Side-chain changes in an antibody Fv against a sulfur carrier subunit

The target is the molybdopterin synthase sulfur carrier subunit from Rhodothermales.

Target sequence: MTVRVLLFDVLRREVGASEVTAEVPDGGTGADLLDQLAEAHAPVARHRPVVRLAVNRRYVPAETPLADGDEVALITPVSGG

Starting Fv, with VH and VL each numbered sequentially: VH: QVQLQESGPGLVKPSETLSLTCTVSGLIVIAFRWHWVRQAPGKGLEWLGVIYYGTEPTYNTPFTSRLTISVDTSKNQFSLKLSSVTAADTAVYYCAREWMSAFDHWGQGTLVTVSS VL: EIVLTQSPDFQSVTPKEKVTITCRASQSIRSALHWYQQKPDQSPKLLIKHASTLHSGIPSRFSGSGSGTDFTLTINSLEAEDAATYYCQQYLSTPWTFGQGTKLEIK

Here is the predicted structure of the unmutated complex.
Amino acid sequence: MTVRVLLFDVLRREVGASEVTAEVPDGGTGADLLDQLAEAHAPVARHRPVVRLAVNRRYVPAETPLADGDEVALITPVSGG
Amino acid sequence: QVQLQESGPGLVKPSETLSLTCTVSGLIVIAFRWHWVRQAPGKGLEWLGVIYYGTEPTYNTPFTSRLTISVDTSKNQFSLKLSSVTAADTAVYYCAREWMSAFDHWGQGTLVTVSS
Amino acid sequence: EIVLTQSPDFQSVTPKEKVTITCRASQSIRSALHWYQQKPDQSPKLLIKHASTLHSGIPSRFSGSGSGTDFTLTINSLEAEDAATYYCQQYLSTPWTFGQGTKLEIK
Repeated sequence: MTVRVLLFDVLRREVGASEVTAEVPDGGTGADLLDQLAEAHAPVARHRPVVRLAVNRRYVPAETPLADGDEVALITPVSGG
Repeated sequence: QVQLQESGPGLVKPSETLSLTCTVSGLIVIAFRWHWVRQAPGKGLEWLGVIYYGTEPTYNTPFTSRLTISVDTSKNQFSLKLSSVTAADTAVYYCAREWMSAFDHWGQGTLVTVSS
Repeated sequence: EIVLTQSPDFQSVTPKEKVTITCRASQSIRSALHWYQQKPDQSPKLLIKHASTLHSGIPSRFSGSGSGTDFTLTINSLEAEDAATYYCQQYLSTPWTFGQGTKLEIK
């Protein structure tokens, strides 16, 4: 299945894109998605412990199953504070 | 490029603690989920547990009271401690990376023998 | 706990034959199953992901099929180097479990 991945703040800046798409296996979770993105994008790997997932605008645990067409936002804490 | 390597004593006395370390190269330990799997001589594979940095480990049911898995971010390592060992704990111990729910990288394995 | 039962436990095979190994789950695991190959004195090696996806670098003579409770690994033209023990593994729920293994030996 395919999901839209939205990137903000440090991830958007360091990855160089505000949005990517990713392929996740059937029954795949947010953790599977993060594995793919961390392998593909070093900034995601570095920030992963502080990344939170929002699926269709709702925060979810990483183990949450994803569905085809889901919109997944990677949210990091605001730096500067 | 990516390498996982187990290290630790190959011989442990009964009732003592088995301690192993997996050194990770080519990947950062905080970015992935890391597993321990073992295999008794001539037997099949047995899943022991998983750790993700910053979360509580998950252990296979028979090991919940004896097993500790931890991460050392400064050394890019994760470790296994199994207390109160018996001869039944003699096995080859593997560390493995989980990627997309699969074990795509494994260490070479290290034999630990529990004997007096 | 989800129990995986492989069949057969052991099979003696001739090169170039088609070989089929099965894995049956004690409850539906949808497609949440992997296959591993382990040669003597080596670490396991990932062959098939998610029931049917060939892992990178694995020869196309290997294939996987099935969903629910019944899964199959197929080797379409056995080579001598395929002598190994094969394990299925479910990842639907913890504890993650392996089948007992199927040993293939060349005649």

All structures and outcomes here are computed predictions about the interface, not measurements.

The variant with VH Ile28→Val and Glu98→Asp is predicted to bind far more weakly than the starting Fv, our first template. VH Ile28 rests on target Ala45 and Arg46, while VH Glu98 lies near the like charges of target Asp32 and Asp35. The variant has no reliable placement. Valine may reach less well, and aspartate keeps the negative charge.

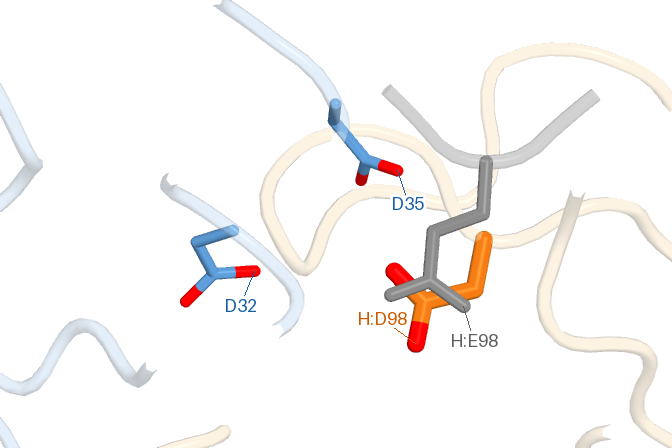
VH Glu98→Asp, with the old side chain gray, the new one orange, and target Asp32 and Asp35 blue. Throughout, dashed lines are the polar contacts of just the one model drawn; some don't hold up in repeat predictions, and the text doesn't count them.

For VH Ala31→Glu with Trp99→Arg, the prediction is a large setback. VH Ala31 touches target Ala45 and makes a backbone hydrogen bond to Arg48, while VH Trp99 covers target Asp35, Gln36 and Glu39. Arginine might seem suited to that acidic stretch of helix, but the variant finds no convincing pose.

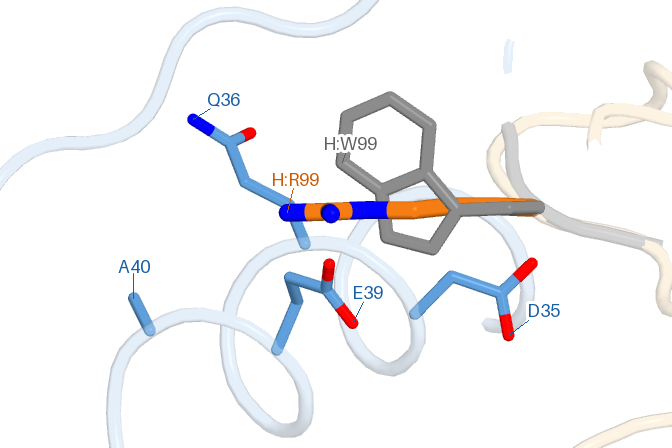
VH Trp99→Arg, overlaid on the template pose, beside target Asp35, Gln36 and Glu39.

With VH Ser101→Lys, the modelled association improves greatly. Serine at this CDR-H3 position hydrogen-bonds to target Asp32. Lysine lies against that aspartate, forms a salt bridge with it and hydrogen-bonds to target Thr29, so reach and positive charge probably both help. This variant becomes the template.

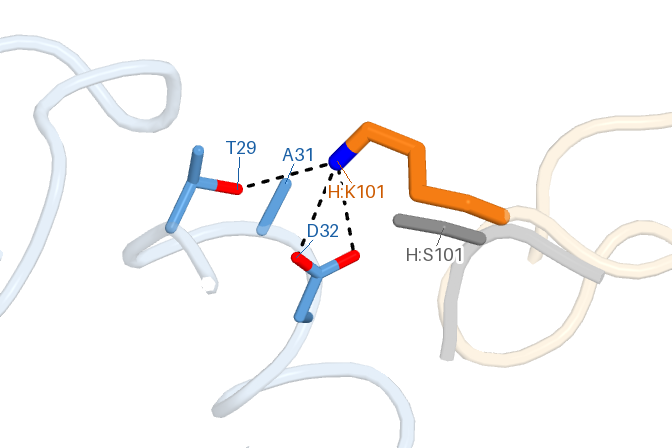
VH Ser101→Lys beside target Thr29, Ala31 and Asp32.

The pair VH Met100→His and VL His50→Val is predicted to lower affinity sharply. Both original residues touch target Pro25, and the methionine also meets target Asp32 and makes a backbone hydrogen bond to Asp35. No dependable pose emerges. The fit around the proline may suffer, though either change could be responsible.

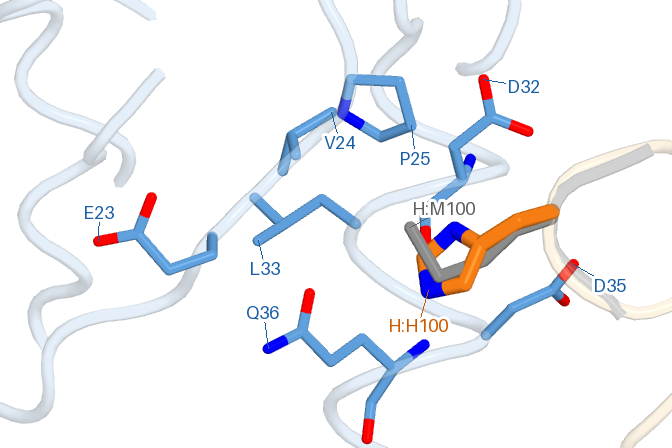
VH Met100→His, overlaid on the template pose, near target Pro25, Asp32 and Asp35.

For VH Trp99→Tyr with VL Thr94→Leu, the computed result is a large improvement. Tyrosine still covers target Asp35, Gln36 and Glu39, although tryptophan's hydrogen bond to the Asp35 backbone is gone. VL position 94 has no lasting target contact before or after. The smaller ring may fit better, but the contacts do not explain the gain. Both changes enter the template.

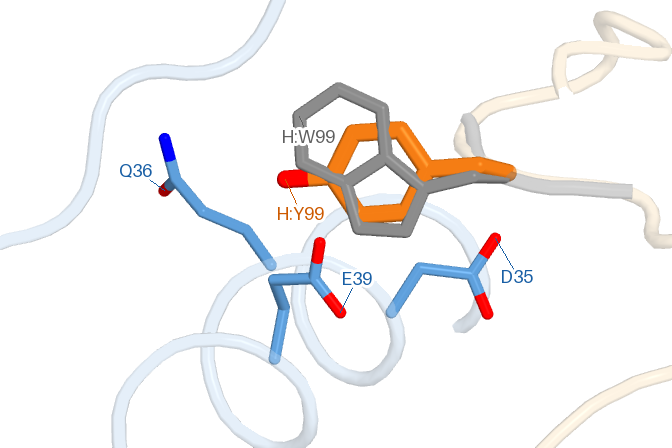
VH Trp99→Tyr against target Asp35, Gln36 and Glu39.

With VH Tyr99→Lys and Lys101→Asn, predicted binding deteriorates severely. The variant gives up the ring on the target helix, along with the lysine that now reaches target Thr29, Asp32 and Glu63, and its placement is uncertain. A positive charge at VH 99 apparently cannot make up for these losses.

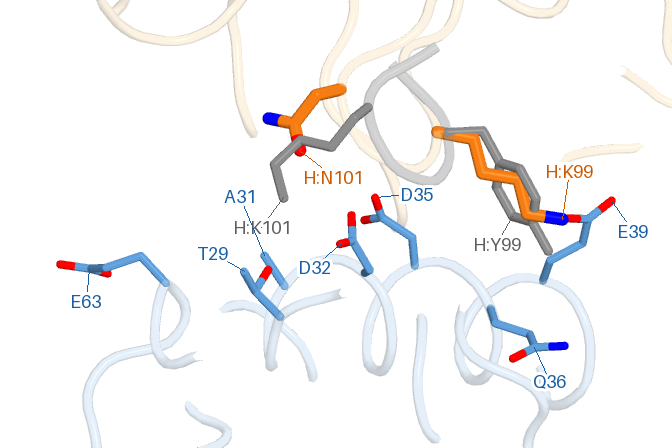
VH Tyr99→Lys and Lys101→Asn with target Thr29, Asp32, Asp35, Glu39 and Glu63.

The CDR-H1 variant VH Ala31→Gly with Phe32→Leu is expected to have much lower affinity. In the template, the alanine meets target Ala45 and Arg48, and the phenylalanine spans Asp35, Ala38 and Glu39. The variant cannot be positioned reliably. Both changes remove packing surface, and glycine may also loosen the loop.

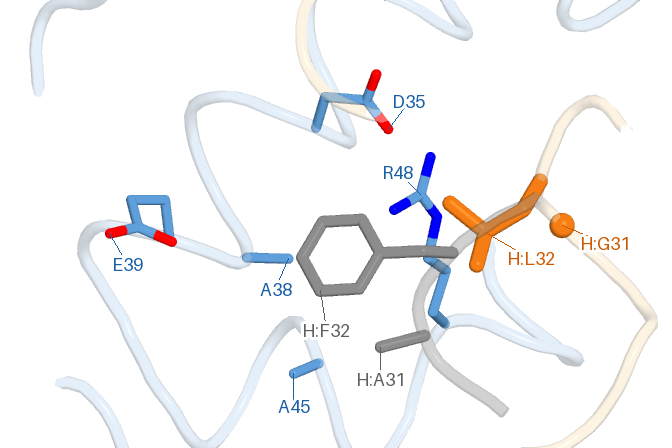
VH Ala31→Gly and Phe32→Leu near target Asp35, Ala38, Ala45 and Arg48.

For VH Phe32→Asn with Glu98→Arg, the prediction is a major setback. Arginine could in principle relieve the repulsion between VH Glu98 and target Asp35, but asparagine removes the ring lying on that same helix. Without a trustworthy pose, we cannot tell whether the charge reversal offers anything.

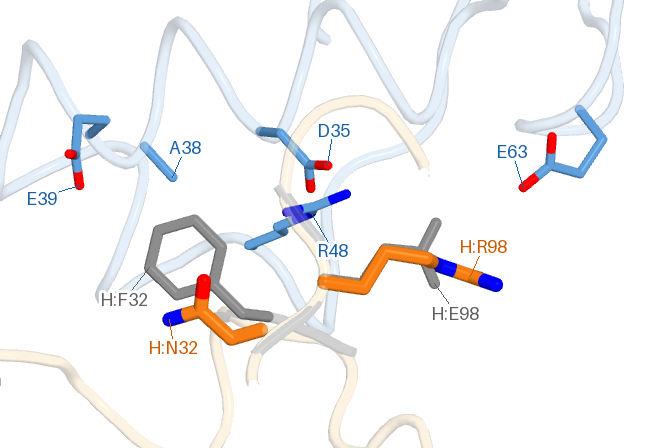
VH Phe32→Asn and Glu98→Arg, overlaid on the template pose, near target Asp35, Ala38 and Glu39.

With VH Tyr52→Phe and Tyr99→Phe, the modelled association improves. Each ring sheds a hydroxyl. VH Phe52, in CDR-H2, stays against target Arg48 but loses the hydrogen bond to its backbone, and VH Phe99 still covers target Asp35, Gln36 and Glu39. Burying less polar rings may cost less, though neither change can be credited alone. Both join the template.

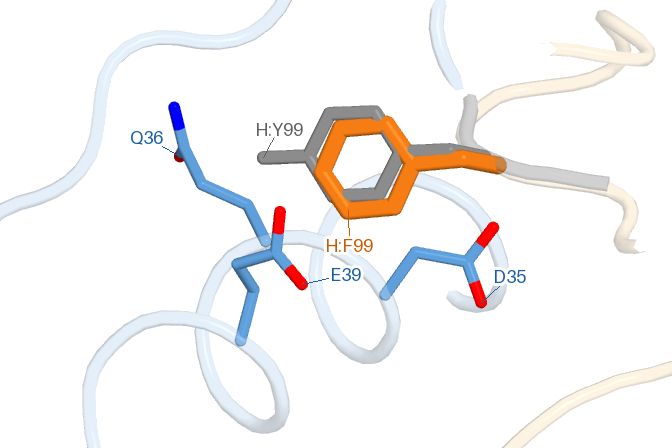
VH Tyr99→Phe against target Asp35, Gln36 and Glu39.

The variant with VH Ile30→Met and Arg97→Tyr is predicted to lose much of its affinity. The isoleucine touches target Pro49, and the arginine forms a salt bridge with target Glu39. No credible pose remains. Neutral tyrosine cannot replace the charge pair, which is a plausible cause, although methionine may also fit poorly.

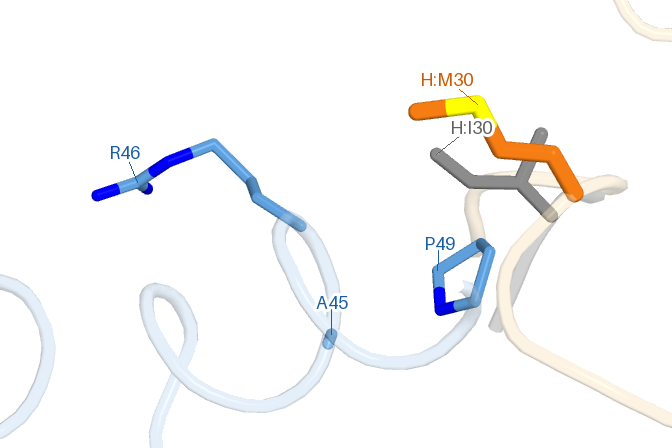
VH Ile30→Met, overlaid on the template pose, beside target Ala45, Arg46 and Pro49.

For VH Arg33→Tyr with Glu98→Tyr, the computed outcome is a large setback. The arginine has no persistent target contact, and the glutamate sits near target Asp35, so both look dispensable. Yet VH Tyr33 only grazes target Asp35 and Arg48, VH Tyr98 scarcely reaches that aspartate, and VL His50 leaves target Pro25. The original residues may help shape the binding loops.

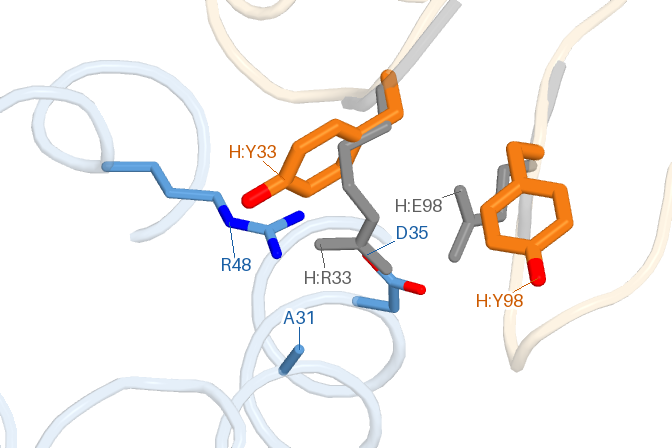
VH Arg33→Tyr and Glu98→Tyr with target Ala31, Asp35 and Arg48.

With VH Phe99→His and Met100→Arg, predicted association weakens drastically. The original side chains supply nonpolar surface to target Pro25 and the helix from Asp32 to Glu39. Their polar replacements yield no settled pose, suggesting that this patch needs close packing despite its negative charge.

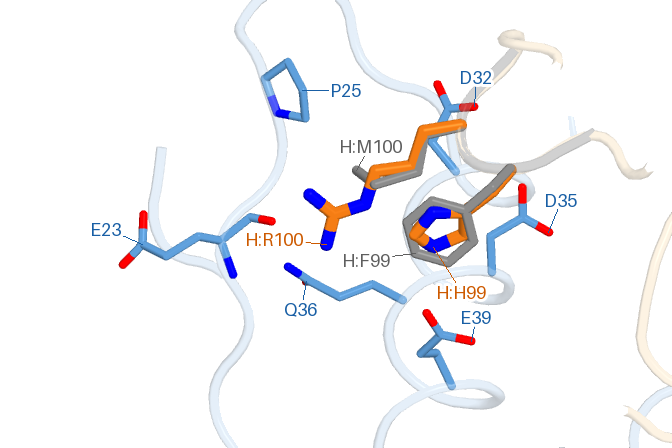
VH Phe99→His and Met100→Arg, overlaid on the template pose, near target Pro25, Asp32, Asp35 and Glu39.

The pair VH Phe32→Leu and Tyr53→Phe is predicted to lower affinity. Leucine keeps contact with target Asp35 but no longer reaches Ala38, while VH Phe53 rests on target Pro49 as the tyrosine does. Target Arg46 also trades VH Ile28 for VH Ile30. Reduced coverage of the helix is a likely cause, though it is not isolated.

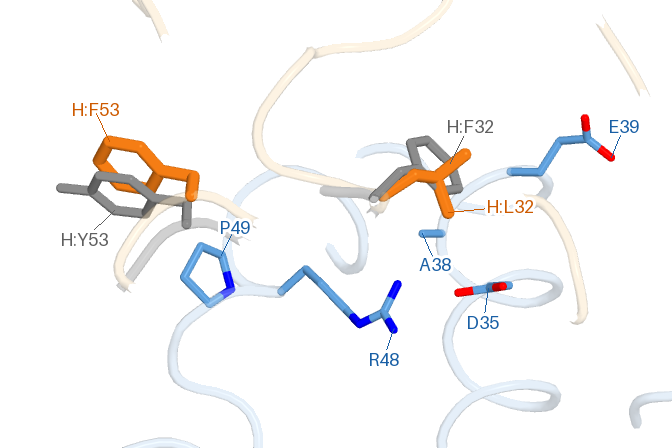
VH Phe32→Leu and Tyr53→Phe near target Asp35, Ala38 and Pro49.

For VH Phe32→Arg with Tyr53→Phe, the prediction is a severe setback. Arginine forms salt bridges with target Asp35 and Glu39 but approaches the like charge of target Arg48, and the Fv shifts. VH Arg33 now reaches target Thr29 and Asp32, and VH Phe52 meets target Ala31. In exchange, VH Ile28, Ile30 and Phe53 let go of the patch formed by target Ala45, Arg46 and Pro49. Since the previous variant shares Phe53, arginine appears less suitable than leucine, perhaps because new charge pairs cannot repay the lost packing.

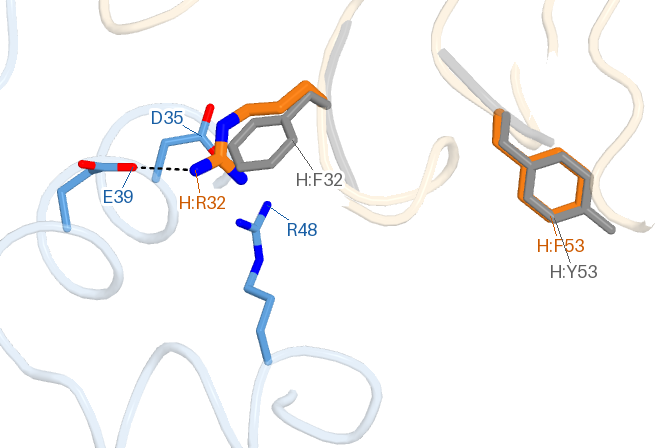
VH Phe32→Arg and Tyr53→Phe, with the template overlaid on the new pose, near target Asp35, Glu39 and Arg48.

With VH Phe99→Tyr and Met100→Tyr, modelled binding deteriorates greatly. The template residues cover target Pro25 and the acidic helix, whereas the variant has no secure placement. Tyrosine at VH 99 is accommodated in an earlier template, so suspicion falls on VH 100, where a rigid ring may not fit in place of flexible methionine.

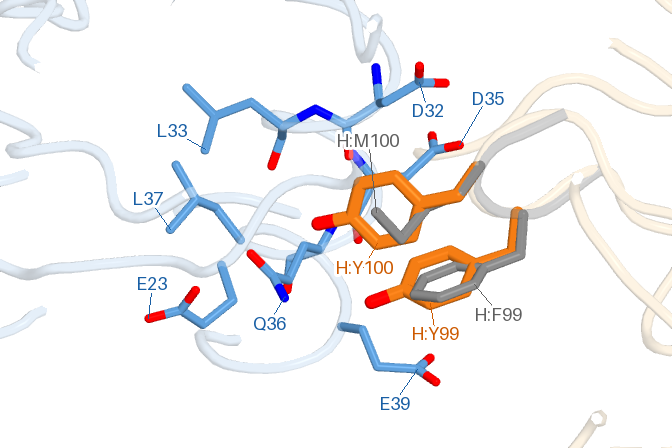
VH Phe99→Tyr and Met100→Tyr, overlaid on the template pose, near target Asp32, Asp35, Gln36 and Glu39.

The single change VH Lys101→Asn is predicted to lower affinity steeply. Asparagine hydrogen-bonds to target Asp32, but the salt bridges to Asp32 and Glu63 and the hydrogen bond to Thr29 disappear. As with serine, a short neutral side chain seems a poor substitute for a long positive one.

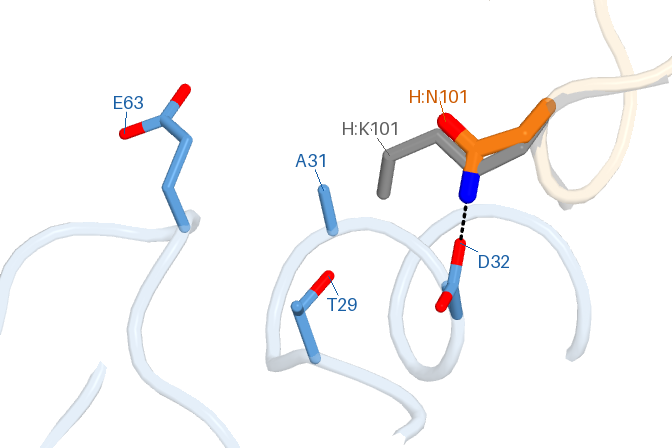
VH Lys101→Asn beside target Thr29, Asp32 and Glu63.

The best design overall carries VH Tyr52→Phe, Trp99→Phe and Ser101→Lys, together with VL Thr94→Leu. Its interface is modelled with confidence, and it is predicted to bind far better than the starting Fv.

Its sequence is: VH: QVQLQESGPGLVKPSETLSLTCTVSGLIVIAFRWHWVRQAPGKGLEWLGVIFYGTEPTYNTPFTSRLTISVDTSKNQFSLKLSSVTAADTAVYYCAREFMKAFDHWGQGTLVTVSS VL: EIVLTQSPDFQSVTPKEKVTITCRASQSIRSALHWYQQKPDQSPKLLIKHASTLHSGIPSRFSGSGSGTDFTLTINSLEAEDAATYYCQQYLSLPWTFGQGTKLEIK

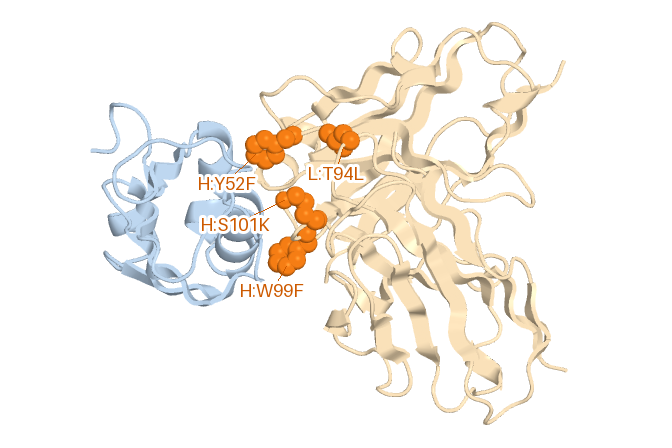
The whole complex, with the target pale blue, the Fv pale orange and the side chains that differ from the start as orange spheres.

Against this target, the predictions most clearly favor a long, positive side chain at VH 101, where lysine reaches target Thr29, Asp32 and Glu63. The other preferences rest on paired changes and are less certain. Along the acidic helix, they are phenylalanine at VH 32 and 99, flexible methionine at VH 100, and arginine at VH 97 opposite target Glu39, with VL His50 against nearby target Pro25. Around target Ala45 to Pro49, the favored design packs with VH Ile28, Ile30 and Ala31 and with aromatic rings at VH 52 and 53.

The predictions argue against shrinking the CDR-H1 contact residues, placing a ring at VH 100, or putting tyrosines at both VH 33 and 98. They also discourage trading the packing residues at VH 32, 99 and 100 for positive charges simply because the target surface is acidic.